# Binder variants against a Latilactobacillus TerR family regulator

The target was a TerR family transcriptional regulator from Latilactobacillus.

Target sequence: MRTKEFETTAVLDKAMLVFWRQGYEQTSMQNLVDEMGIHRRSIYDTFGDKHQLFIAVLAHYHDQITATFNQIINDYSDLSSRLTAIFEAFINHPAQQPDGCLVVNTATALSTLEEDIQQLIKRYLQQEQAMLQRLLIEGQAELQPPIKSELLAATLQNALVGIRVMAKVNPDSEALIVTAHQTLQILPWKEAL

Starting minibinder sequence: MTLEEEAKEAVKVYRQKKKLKDLTEEQYKFILDQHSDKYNSKNPGEYVELEEFAEAFLKEYNK

Every structure and every effect on binding described here came from a computational prediction, and none was measured.

Round 1. The replacement p.Phe30Gln removed a ring on binder helix 2 that lay against target Gln26 and Ser28. As modeled, it appeared to impair binding, and the starting design remained the incumbent. The variant could not be placed reliably, but a flexible amide probably covered this patch less well than a broad, flat ring.

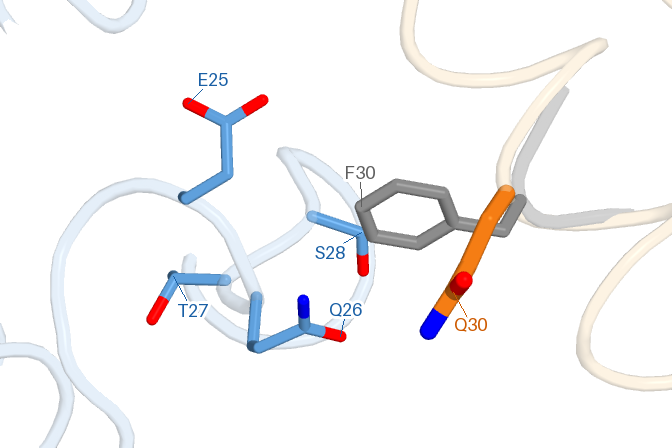
Close-up of p.Phe30Gln laid onto the earlier pose, with the old side chain gray, the new one orange, and target Glu25, Gln26, Thr27 and Ser28 blue. Only one of the repeated predictions is pictured each time, with dashes for its possible hydrogen bonds; some don't hold up in repeat predictions, and the text doesn't count them.

Round 2. Two helix 2 carboxylates changed in p.Asp33Asn + p.Asp37Val. Binder Asp33 had touched target Ser28 and Met29, hydrogen-bonded to the backbone of target Met29 and Gln30, and formed a salt bridge with target Arg40. Binder Asp37 had rested against target Met29 and Tyr44, hydrogen-bonding to that tyrosine and to the target's Lys50 backbone. With both replacements, predicted binding weakened, and the incumbent stayed. No dependable pose emerged; lost polar contacts were a likely cause, though the cost could not be divided between the sites.

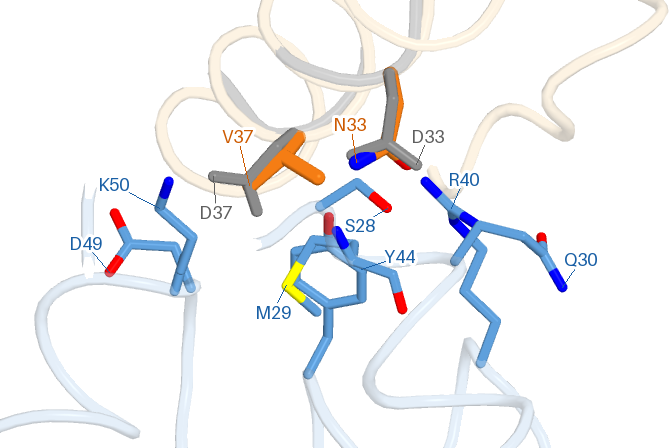
Overlay of p.Asp33Asn + p.Asp37Val on the earlier pose, near target Met29, Arg40, Tyr44 and Lys50.

Round 3. Here p.Ser36Gln was examined, lengthening a helix 2 residue that only grazed target Arg40. Predicted binding was enhanced, and the variant became the incumbent. Binder Gln36 leaned on target Arg40 and hydrogen-bonded to both it and target Tyr44, while binder Leu50 also gained contact with that arginine. The longer side chain presumably spanned a gap that serine could not.

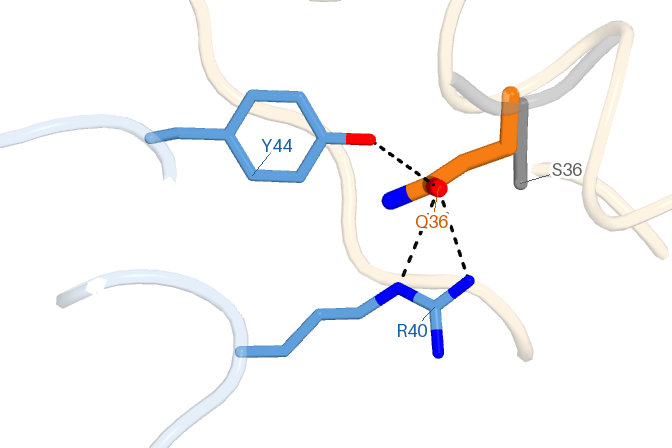
Close-up of p.Ser36Gln with target Arg40 and Tyr44.

Round 4. The replacement p.Asn40Gln added a methylene to a helix 2 amide that sat against target Tyr44. The variant was predicted to come out far behind the incumbent and was set aside. Its placement was uncertain, leaving no contacts to explain so large an effect from so modest a change.

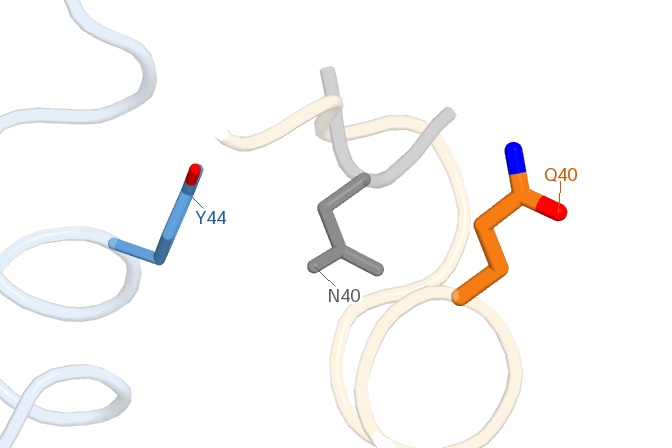
Overlay of p.Asn40Gln on the earlier pose, beside target Tyr44.

Round 5. In p.Phe30Lys, a flexible cation replaced the binder ring covering target Gln26 and Ser28. Taken on its own, it appeared to disfavor binding strongly in the model, and it was dropped. There was no trustworthy pose. As with glutamine, loss of the flat face may have mattered, perhaps compounded by the cost of partly burying a charge.

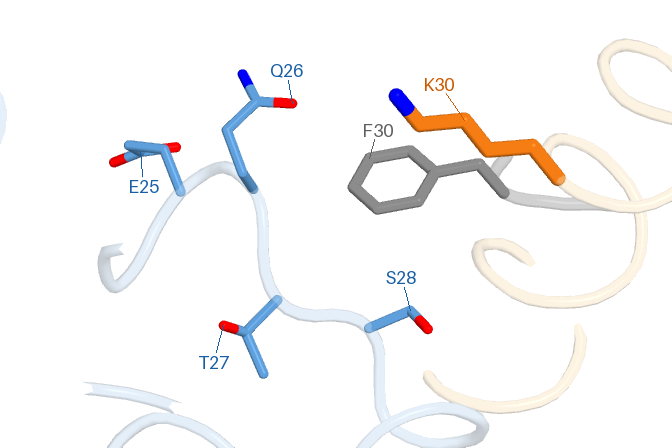
Close-up of p.Phe30Lys with target Glu25 through Ser28.

Round 6. The replacement p.Phe30Met kept the binder side chain facing target Gln26 and Ser28 hydrophobic. The model estimated that it greatly diminished binding, so phenylalanine stayed. Methionine still reached both target residues, which suggested that nonpolar contact alone was insufficient and that the ring's shape or rigidity counted.

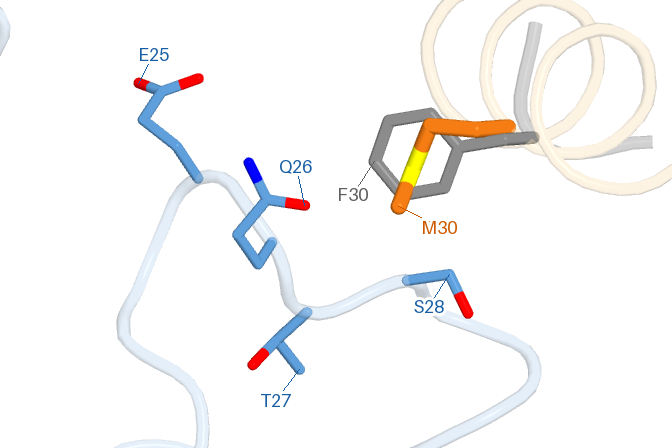
Close-up of p.Phe30Met with target Glu25 through Ser28.

Round 7. In p.Asn40Gln + p.Leu50Phe, the binder asparagine touching target Tyr44 changed along with the helix 3 leucine touching target Arg40. The modeled pair appeared to enhance binding greatly, and both joined Gln36 in the incumbent. Each new residue kept its predecessor's partner; binder Gln36 also settled against target Tyr44, and binder Tyr47 against target Arg40. Only binder Phe50 distinguished this variant from that of round 4, pointing to the ring, which plausibly gave the arginine a broader surface to lie on. Whether binder Gln40 helped in its presence remained unknown.

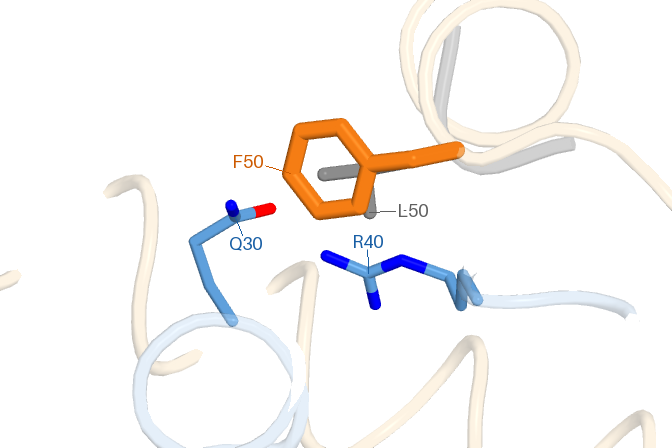
Close-up of p.Leu50Phe with target Gln30 and Arg40.

Round 8. The replacement p.Asp33Pro removed the binder carboxylate linking target Arg40 with the backbone of target Met29 and Gln30. With proline, predicted binding weakened sharply, and the incumbent held. No reliable arrangement was found. Proline could offer neither the salt bridge nor those side-chain hydrogen bonds, and it may also have distorted helix 2.

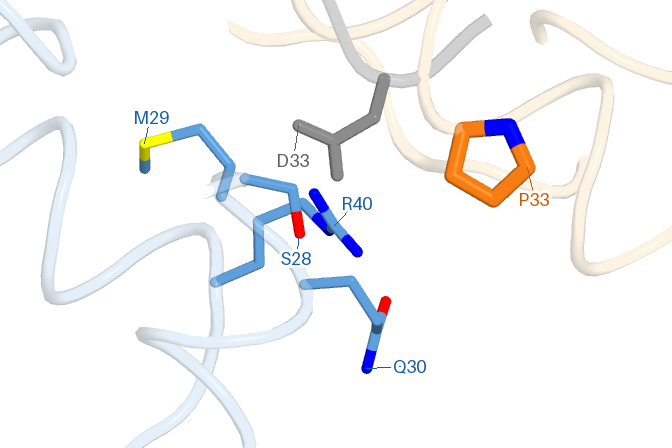
Close-up of p.Asp33Pro with target Ser28, Met29, Gln30 and Arg40.

Round 9. Here p.Asp37Gly was examined. In the incumbent, this aspartate nestled among target Met29, Tyr44 and Lys50, hydrogen-bonding to the tyrosine and the lysine's backbone, although it lay near the like charge of target Asp49. Computed binding was greatly diminished, and aspartate was kept. The pose was unresolved, but lost contacts and a floppier helix probably outweighed any relief from repulsion.

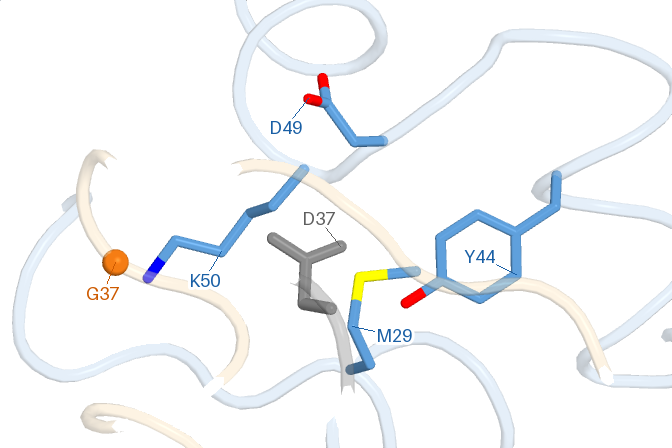
Overlay of p.Asp37Gly on the earlier pose, with target Met29, Tyr44, Asp49 and Lys50.

Round 10. The replacement p.Tyr47Glu altered a binder loop residue that lay across target Arg40, Arg41 and Tyr44. It was predicted to fall far behind the incumbent and was discarded. Glutamate formed a salt bridge with target Arg41 but touched neither of the other two. Binder Gln36 also lost its hold on target Tyr44, as did binder Phe50 on target Arg40. The tyrosine thus seemed to support a whole cluster of contacts, for which an ion pair was poor compensation.

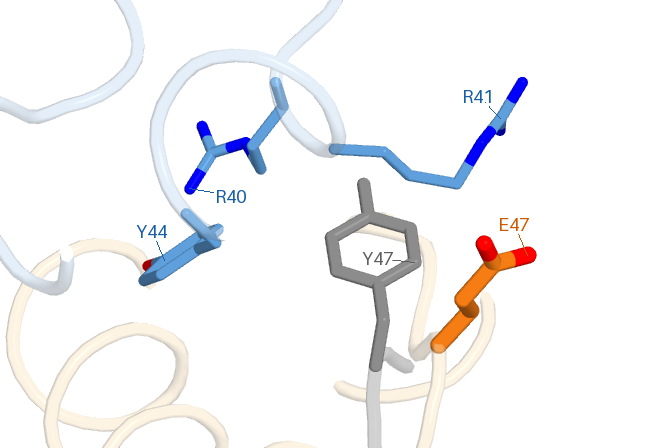
Close-up of p.Tyr47Glu with target Arg40, Arg41 and Tyr44.

Round 11. The pair p.Gln34Tyr + p.Tyr47Phe enlarged a helix 2 residue that just brushed target Glu25 and removed the hydroxyl from the loop ring on target Arg40, Arg41 and Tyr44. Taken together, they appeared to disfavor binding strongly in the model, and neither was retained. With no secure pose and neither replacement tried alone, added bulk could not be distinguished from the missing hydroxyl as the cause.

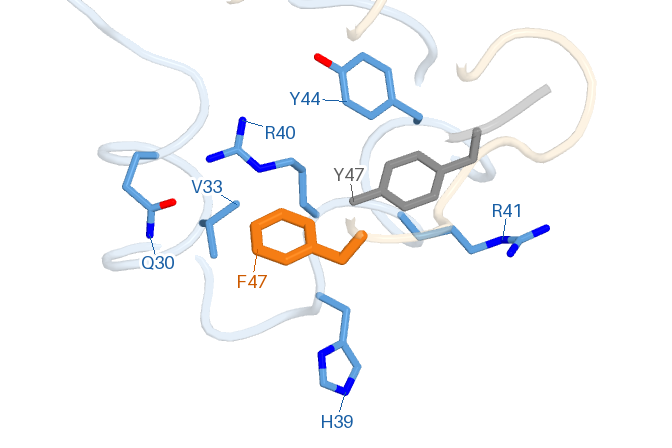
Overlay of p.Tyr47Phe on the earlier pose, with target residues including Arg40, Arg41 and Tyr44.

Round 12. The reversion p.Gln36Ser shortened the binder side chain hydrogen-bonded to target Arg40 and Tyr44. The model estimated that it diminished binding severely, so glutamine stayed. Although the variant could not be positioned with confidence, the result agreed with round 3 and suggested that glutamine's reach still mattered with binder Phe50 present.

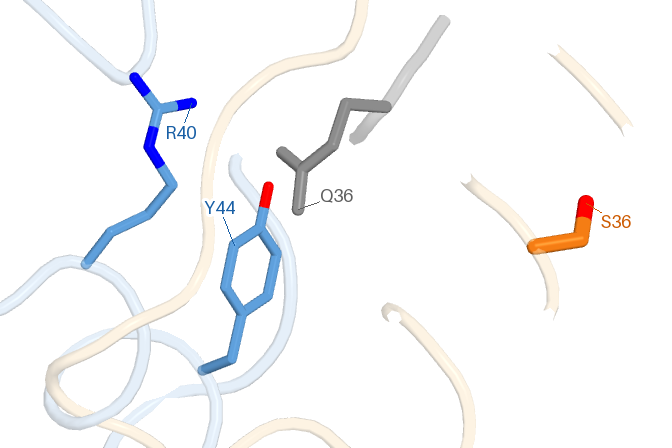
Overlay of p.Gln36Ser on the earlier pose, with target Arg40 and Tyr44.

Round 13. In p.Asp33Ser + p.Phe50Val, two binder partners of target Arg40 shrank: the salt-bridging aspartate, which also held the target backbone, and the helix 3 ring. As modeled, the pair appeared to impair binding greatly and was not carried forward. No clear pose resulted. Both new side chains may have been too short for the old contacts, and serine lacked the charge, but their effects were not separated.

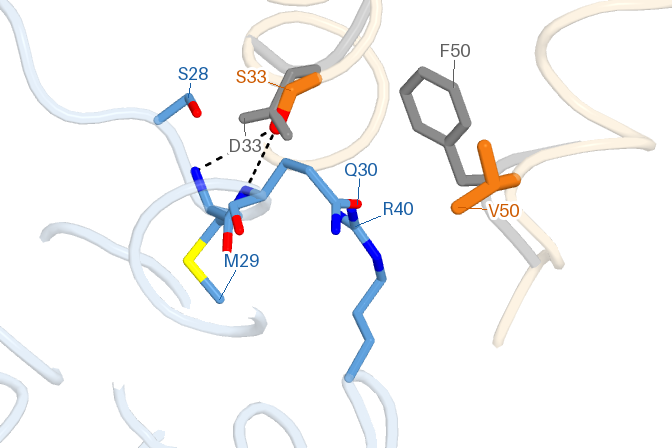
Close-up of p.Asp33Ser + p.Phe50Val with target Ser28, Met29, Gln30 and Arg40.

Round 14. The pair p.Asp37Val + p.Tyr47Ile replaced the binder aspartate bonded to target Tyr44 and Lys50 and the loop ring spanning target Arg40, Arg41 and Tyr44. With these branched aliphatic residues, predicted binding weakened drastically, leaving the incumbent in place. The geometry was uncertain; lost hydrogen bonds, lost aromatic surface or both could have been responsible.

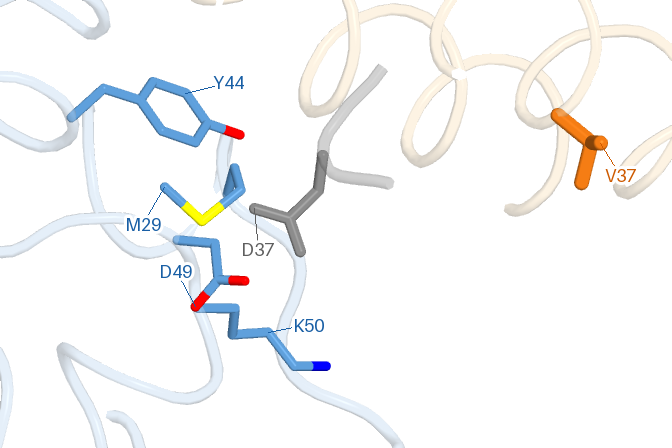
The p.Asp37Val component laid onto the earlier pose, with target Met29, Tyr44, Asp49 and Lys50.

Round 15. Here p.Asp37Val was examined alone, removing the binder's hydrogen-bond acceptor for target Tyr44 and the target Lys50 backbone. Predicted binding was greatly diminished, and the incumbent stood. The pose was again unreliable, but this replacement was evidently costly without its companions from rounds 2 and 14. Together with glycine, valine suggested that the site needed polar bonding that bulk could not supply.

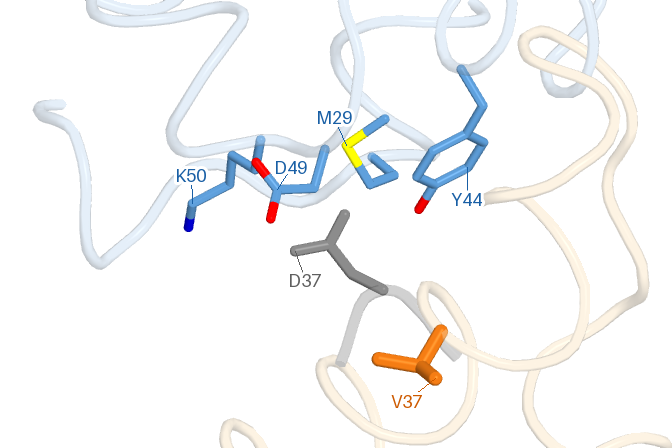
Overlay of p.Asp37Val on the earlier pose, with target Met29, Tyr44, Asp49 and Lys50.

Round 16. In p.Phe30Asp + p.Tyr47Asp, short acids replaced the binder ring on target Gln26 and Ser28 and the one on target Arg40, Arg41 and Tyr44. The prediction put the variant far behind the incumbent, and it was dropped. It had no well-defined placement. Loss of aromatic packing would fit the earlier results at both positions, though neither replacement was isolated.

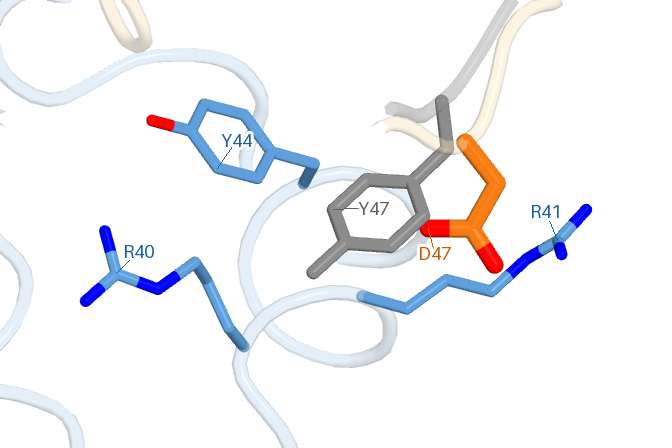
Overlay of p.Tyr47Asp on the earlier pose, with target Arg40, Arg41 and Tyr44.

Round 17. The replacement p.Gln27Glu added a negative charge at a binder helix 2 position with no persistent target contact. Taken on its own, it appeared to favor binding in the model, and it entered the incumbent. Glutamate made no lasting contact either, so the interface did not explain the gain; longer-range electrostatics or an effect on the helix remained conjecture.

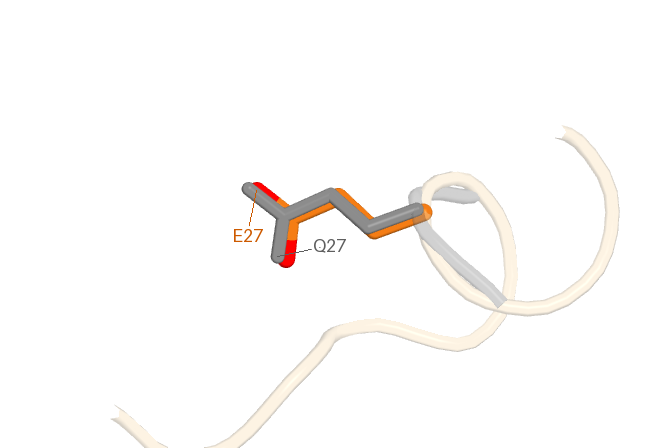
Close-up of p.Gln27Glu, with no target residue near enough to be drawn.

The best design overall carried p.Gln27Glu + p.Ser36Gln + p.Asn40Gln + p.Leu50Phe. It was predicted to bind far better than the start, with a confidently modeled interface.

Final sequence: MTLEEEAKEAVKVYRQKKKLKDLTEEEYKFILDQHQDKYQSKNPGEYVEFEEFAEAFLKEYNK

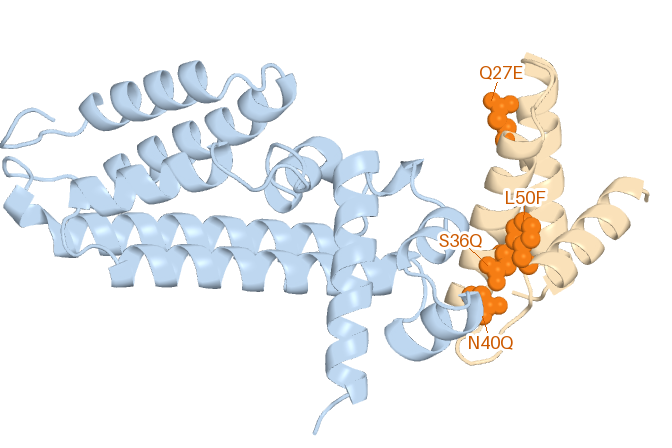
The whole final complex, with the target pale blue, the binder pale orange and the side chains that differ from the start as orange spheres.

The predictions favored a binder with polar residues along helix 2 and aromatic rings around them. Binder position 33 suited an aspartate, pairing with target Arg40 and the backbone of target Met29 and Gln30. Position 36 suited a glutamine long enough to bridge target Arg40 and Tyr44, and position 37 an aspartate bonding to target Tyr44 and the target Lys50 backbone. The preferred binder rings were Phe30 on target Gln26 and Ser28, Tyr47 across target Arg40, Arg41 and Tyr44, and Phe50 on target Arg40. Binder Ser41 hydrogen-bonded to target Asp49 but was never varied, and binder Glu27 was favored without a steady contact. The changes to avoid in the binder, on these predictions, were trading its rings for charged, polar or aliphatic side chains, shortening Gln36, removing either interface aspartate, and introducing Gln40 without Phe50.